# Designing an antibody against cold shock protein 2

Target, bacterial cold shock protein 2: MQTGTVNRFNKIKGYGFITADTDGKEVFVHFSQVQTQGYKELKEGQRVSYILEHGDRGEFATQVKVID

Starting Fv, with heavy (HC) and light (LC) chains each numbered sequentially: VH: QVHLVQSGAEVKKPGASVKVSCKASGYTFTSYNMHWVRQAPGQRLEWMGWIEISKDKTRYSQKFQDRVTITRDTSASTAYMELSSLRSEDTAVYYCALSPNTYGQQNFRIWGQGTMVTVSS VL: DIVMTQSPDSLAVSLGERATINCKSSQNLLDSEFGINDLAWYQQKPGQPPKLLFYWADTRYSGVPDRFSGSGSGTDFTLTISSLQAEDVAVYYCHQAYYSTQTFGGGTKVEIK

Structure prediction before any mutation:
Amino acid sequence: MQTGTVNRFNKIKGYGFITADTDGKEVFVHFSQVQTQGYKELKEGQRVSYILEHGDRGEFATQVKVID
Amino acid sequence: QVHLVQSGAEVKKPGASVKVSCKASGYTFTSYNMHWVRQAPGQRLEWMGWIEISKDKTRYSQKFQDRVTITRDTSASTAYMELSSLRSEDTAVYYCALSPNTYGQQNFRIWGQGTMVTVSS
Amino acid sequence: DIVMTQSPDSLAVSLGERATINCKSSQNLLDSEFGINDLAWYQQKPGQPPKLLFYWADTRYSGVPDRFSGSGSGTDFTLTISSLQAEDVAVYYCHQAYYSTQTFGGGTKVEIK
């Protein structure tokens, strides 16, 4: 479980990036991986928790939750 | 400020090998991937391979896999590309370029200045 | 390997006019899982290394002027310069990074007419 801040999120395309707290690198996030109740979108500046997955095409966030 | 500084130009004979260095600064060397791309005079860019710096894991273009070796020295923040059994058609500018590690981001954001390698008899 | 085909090979455009560069891939670059296109555009001026302009076909890289735009999906992609400036004289390359071996297009040389 890692934490970070939403850098940017394209609401039309449904994807964006999380800036990781650990090293400041960008981590891809797709809206399908967001576990927020109601509308599944992220906004710049939101704090999130996530699991980092390593796929053949690079790293991406899963099980993304907005945190306070 | 992110910089990739490559070793100087080389003149080689057919059959020899060349090893080009790429020294990185201004970022965490192990957080990104390093690619090698060459360009013969008047020709298109040609991807040779890459190294995932943190894992010391490489992948090569099929065209070059029998002749290219990509390595890194994390203590020197330096990547290397060695091309063996040189031919005249290997005359080109060789670039190192860094890319993000995140999904779908094998795009070359910062490039070295290039190293001219000339292969002639 | 995925073959990337650019057209035209060269293009002469008057200052302030539109330049349009096309790129076709031999395979679909649209990722079925997240719906992104693994297509990038680069600008290369004489004696310089390439510079990234766009990734994911239409996502502008930092510092790229608004007159540049990227579009397309799947196998057909376009780079457009809405109003050509003298500093835009360069060779432009498309690049796929979908999987396996990465490849570049043959380039499009843009010149002032």

Nothing here is measured: all structures and binding effects are a model's predictions.

## CDR-H3 and the light-chain loops

Does HC Thr102His + LC Phe34Leu + LC Asp38Glu make association less stable? HC Thr102 hydrogen-bonds to the backbone of target Phe28 and Glu59. LC Phe34 rests on target Phe28, His30 and Phe60, and LC Asp38 salt-bridges target Arg57.

Prediction: yes, less stable than the starting design. The model cannot place this variant reliably, so the cause is unclear.

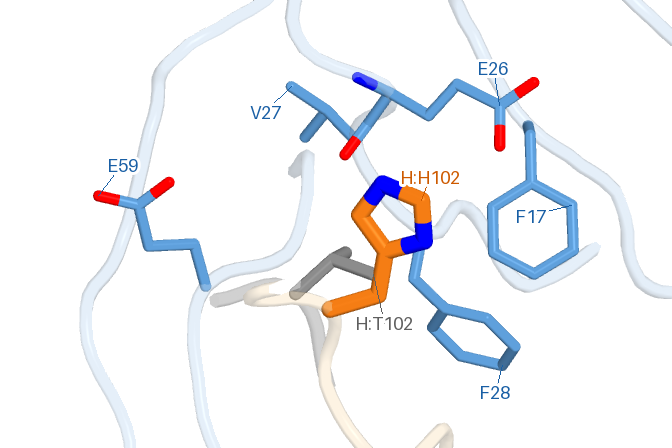
HC Thr102His near target Phe28 and Glu59, with the old side chain gray, the new one orange and target residues blue. Throughout, dashed lines are the polar contacts of just the one model drawn; the text goes by what most predictions agree on, which may be fewer bonds.

Does HC Tyr103Asn + HC Arg109Tyr + LC Trp56Ile weaken or strengthen binding? HC Tyr103 contacts target Phe28, Arg57, Glu59 and Phe60, HC Arg109 grazes target Glu26, and LC Trp56 covers target Tyr15, Phe17 and Phe28.

Prediction: neither; it's steady. Both aromatic replacements touch less of the target, and HC Tyr109 makes no lasting contact. New hydrogen bonds from HC Gln105 and Gln106 may compensate. The starting design remains the current lead.

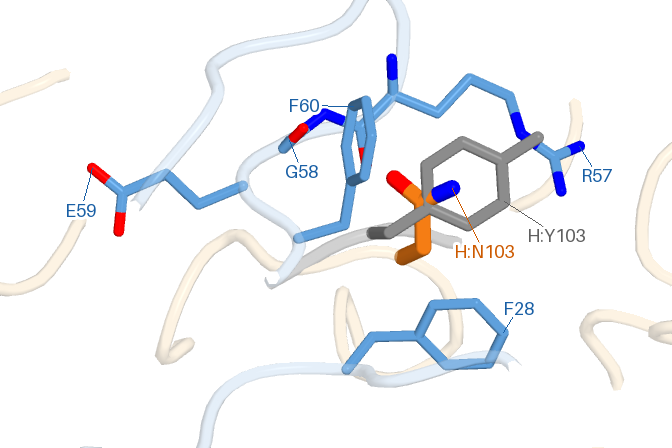
HC Tyr103Asn beside target Phe28, Arg57 and Phe60.

Is HC Asn101Asp + LC Asp31Ser + LC Asp38Ala worth pursuing? HC Asn101 hydrogen-bonds to target Glu59, while LC Asp31 brushes target Arg57 and LC Asp38 pairs with it.

Prediction: not for binding, which is about unchanged. HC Asp101 keeps the backbone bond despite facing a like charge. Both LC contacts vanish, suggesting that the salt bridge is dispensable here.

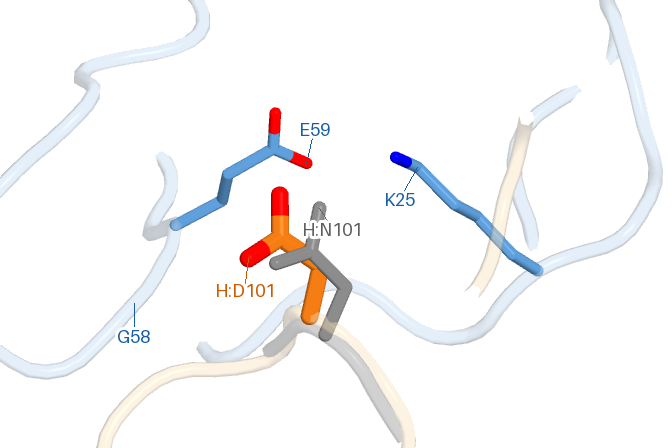
HC Asn101Asp near target Lys25 and Glu59.

## CDR-H1 and CDR-H2

Does HC Ser31Trp + HC Glu52Arg + HC Asp56Gly make association less stable? Only HC Ser31 reaches the target, skimming its Asp23.

Prediction: no, it becomes more stable, and this is now the current lead. HC Trp31 lies against target Asp23, Gly24 and Lys25, HC Arg52 grazes target Gly55, and HC Lys57 gains a salt bridge to target Asp56. Added packing and less negative charge may both help.

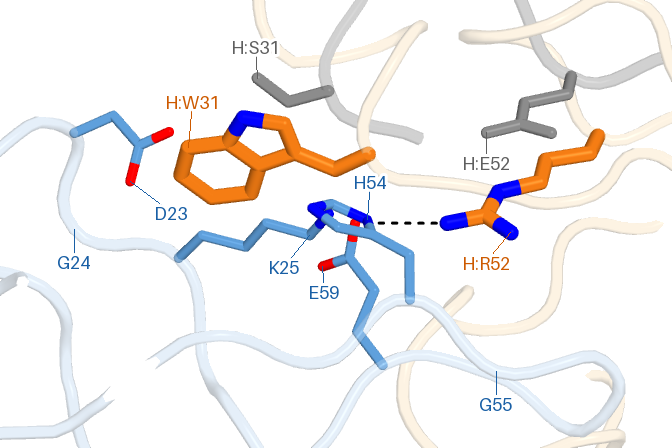
HC Ser31Trp + HC Glu52Arg with target Asp23, Lys25, Gly55 and Glu59.

## Around target Arg57

Does HC Gly104Gln weaken or strengthen binding? The glycine's backbone hydrogen-bonds to that of target Arg57.

Prediction: it weakens binding, and no dependable pose emerges. This close backbone approach may leave no room for a side chain.

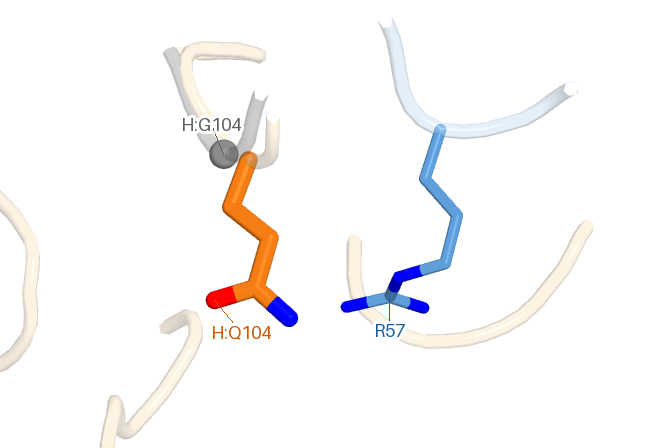
HC Gly104Gln beside target Arg57.

Is HC Tyr103Trp worth pursuing? The tyrosine nestles against target Phe28, Arg57, Gly58 and Phe60, hydrogen-bonding to Arg57 and the Glu59 backbone.

Prediction: yes, it binds better and becomes the current lead. Tryptophan keeps most of the packing and the backbone bond but loses the bond to target Arg57. LC Phe34 and Asp38 gain contacts, while HC Lys57 loses its salt bridge. The broader ring probably suits this aromatic patch better.

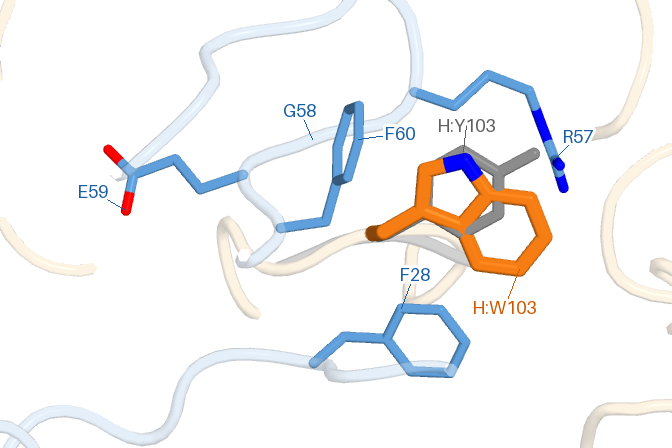
HC Tyr103Trp among target Phe28, Arg57 and Phe60.

Does HC Trp103Tyr + LC Ile36Val + LC Asp38Leu make association less stable? HC Trp103 occupies that patch, LC Ile36 touches target Tyr15 and Phe28, and LC Asp38 pairs with target Arg57.

Prediction: yes, less stable. HC Tyr103 misses target Phe60, LC Val36 misses target Phe28, and LC Leu38 cannot form a salt bridge. Undoing the tryptophan's gain probably contributes.

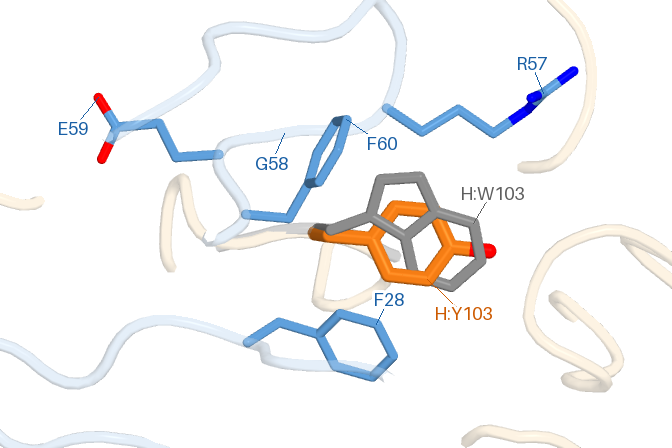
HC Trp103Tyr with target Phe28, Arg57 and Phe60.

Does LC Ala97Ser weaken or strengthen binding? The alanine only brushes target Arg57.

Prediction: it weakens binding. Serine makes no lasting contact, and LC Asp38 stops packing against target Arg57. The hydroxyl may disturb its neighbors, though the contacts offer little explanation.

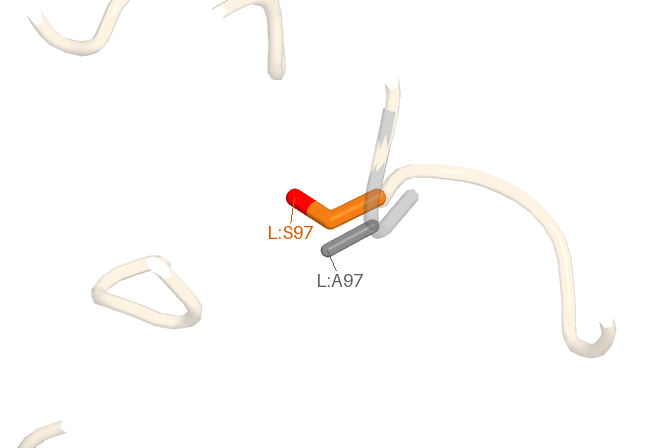
LC Ala97Ser, with no target residue close enough to draw.

Is HC Gly104Asp worth pursuing? The glycine still bonds backbone to backbone with target Arg57.

Prediction: no, it binds far worse, with no reliable pose. Even a charge complementary to arginine fails. As with glutamine, the likely problem is lost space or lost backbone flexibility.

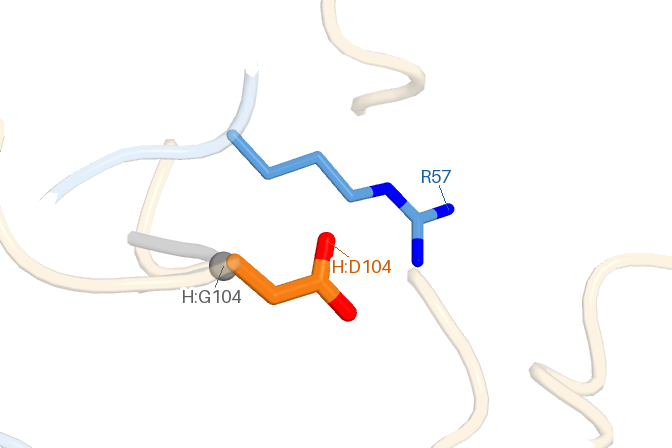
HC Gly104Asp beside target Arg57.

Does HC Arg52Tyr + HC Trp103Tyr + LC Tyr98Leu make association less stable? HC Arg52 skims target His54 and Gly55, HC Trp103 covers the aromatic patch, and LC Tyr98 leans on target Arg57.

Prediction: yes, stability falls. HC Tyr52 hydrogen-bonds to target His54 and Glu59, and LC Leu98 keeps its packing. The extra bonds apparently fail to offset other costs, including the tryptophan's removal.

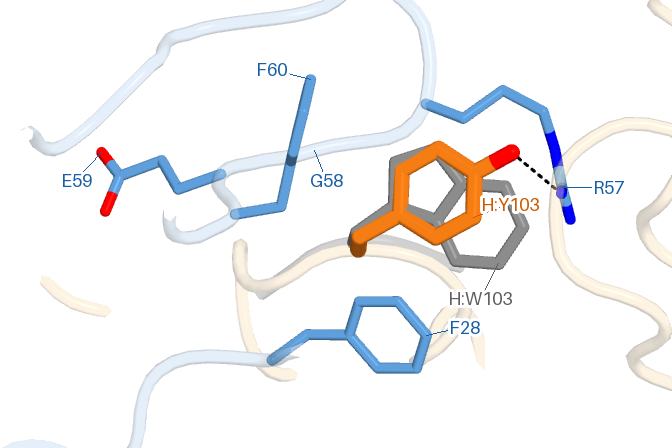
HC Trp103Tyr against target Phe28, Arg57 and Phe60.

Does HC Arg52Tyr + HC Thr102Ser + HC Trp103Tyr weaken or strengthen binding? HC Arg52 and Trp103 sit as before, and HC Thr102 bonds to the backbone of target Phe28 and Glu59.

Prediction: it weakens binding. HC Tyr52 reaches target Glu59, but HC Ser102 holds only target Phe28. Threonine's methyl may help orient its hydroxyl, although the missing tryptophan could also explain the decline.

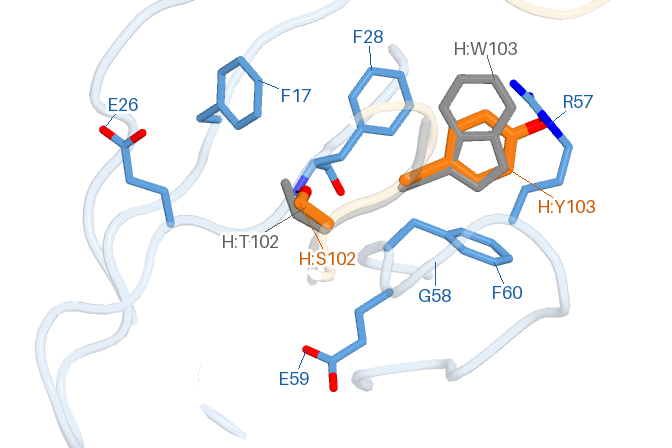
HC Trp103Tyr + HC Thr102Ser near target Phe28, Glu59 and Phe60.

## CDR-L2 and its surroundings

Is HC Asn101Leu + LC Thr59Glu + LC Tyr98Leu worth pursuing? HC Asn101 holds target Glu59 through its backbone, LC Thr59 grazes target Lys13 and Tyr15, and LC Tyr98 rests on target Arg57.

Prediction: yes, it binds better and becomes the current lead. LC Glu59 salt-bridges target Lys13 and both packs against and hydrogen-bonds to target Tyr15. The leucines preserve their predecessors' contacts, and HC Thr102 also bonds to target Glu26's backbone. The glutamate is a plausible contributor, but is not tested alone.

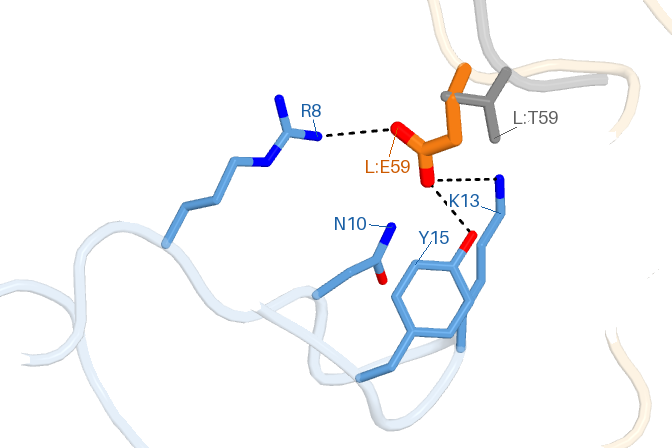
LC Thr59Glu near target Lys13 and Tyr15.

Does LC Tyr55Arg make association less stable? This framework tyrosine lightly contacts target Phe17.

Prediction: yes, far less stable. The arginine sits near target Arg8, and LC Glu59 loses its salt bridge. Repulsion between positive charges is the likely cause.

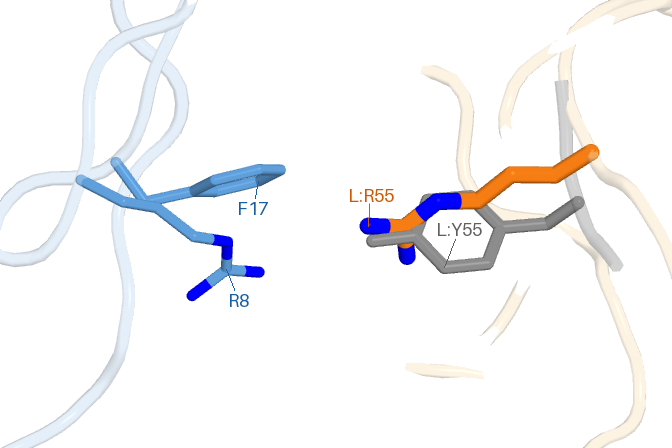
LC Tyr55Arg near target Arg8 and Phe17.

## The aromatic face and its edges

Does HC Lys55Ser + HC Trp103Tyr + HC Gln105Met weaken or strengthen binding? HC Lys55 has no lasting contact, HC Trp103 covers its patch, and HC Gln105 skims target Phe17.

Prediction: it weakens binding. HC Met105 packs against target Phe17 and HC Tyr103 keeps the same partners, but HC Thr102 loses its bonds to target Phe28 and Glu59. That loss and the smaller ring may outweigh the new packing.

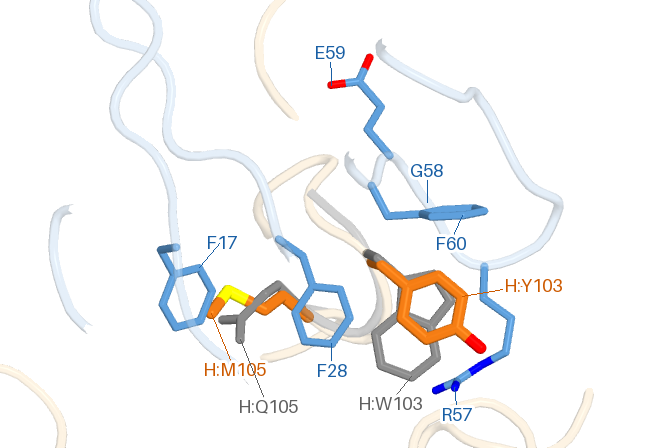
HC Trp103Tyr + HC Gln105Met with target Phe17, Phe28 and Phe60.

Is HC Trp31Phe + LC Asn37Gln + LC Asp38Glu worth pursuing? HC Trp31 lies on target Asp23 and Lys25, LC Asn37 makes no lasting contact, and LC Asp38 pairs with target Arg57.

Prediction: no, it binds worse. The packing and salt bridge both survive, so the contacts do not explain the decline.

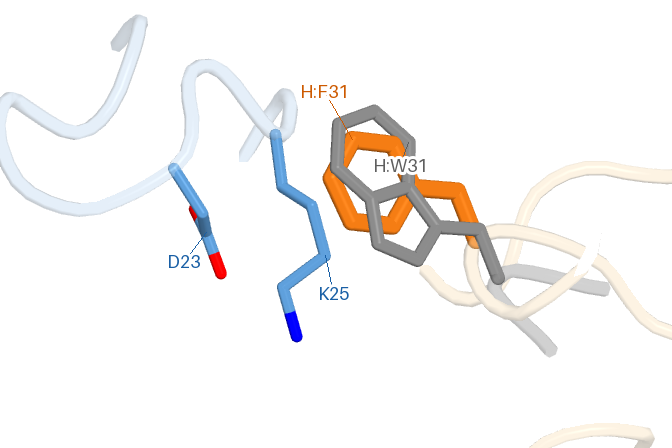
HC Trp31Phe beside target Asp23 and Lys25.

## What the target wants

The best design carries HC Ser31Trp + HC Glu52Arg + HC Asp56Gly + HC Asn101Leu + HC Tyr103Trp + LC Thr59Glu + LC Tyr98Leu. It is predicted to bind far better than the start, with moderate confidence in its interface.

Final sequence: VH: QVHLVQSGAEVKKPGASVKVSCKASGYTFTWYNMHWVRQAPGQRLEWMGWIRISKGKTRYSQKFQDRVTITRDTSASTAYMELSSLRSEDTAVYYCALSPLTWGQQNFRIWGQGTMVTVSS VL: DIVMTQSPDSLAVSLGERATINCKSSQNLLDSEFGINDLAWYQQKPGQPPKLLFYWADERYSGVPDRFSGSGSGTDFTLTISSLQAEDVAVYYCHQALYSTQTFGGGTKVEIK

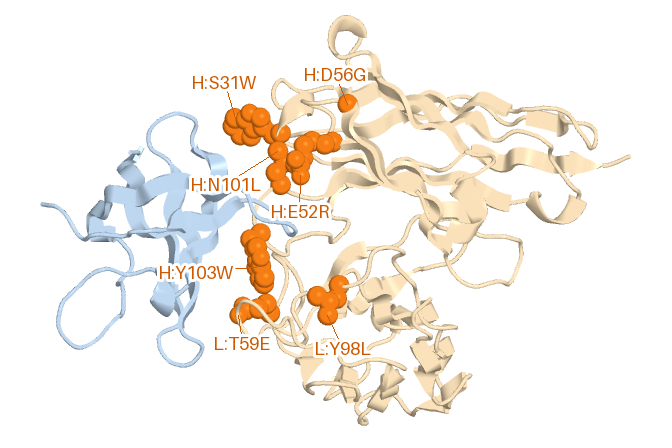
The final complex, with the target pale blue, the binder pale orange and mutated side chains as orange spheres.

The predictions favor a CDR-H3 that bonds to the target's backbone through HC residues 101 to 104, with threonine at 102, tryptophan at 103 and glycine at 104. The best design covers the target's aromatic face (Tyr15, Phe17, Phe28 and Phe60) with HC Trp103 and hydrophobic LC Phe34, Ile36 and Trp56.

At the edges, the predictions favor HC Trp31 against target Asp23 and Lys25, and acidic LC Asp58 and Glu59 facing target Lys13, though none is tested alone. LC Asp31 and Asp38 pair with target Arg57, but both can be replaced without a net predicted cost in one design.

The predictions argue against adding a side chain at HC 104, placing a positive charge at LC 55, putting serine at LC 97, or returning HC 103 to tyrosine.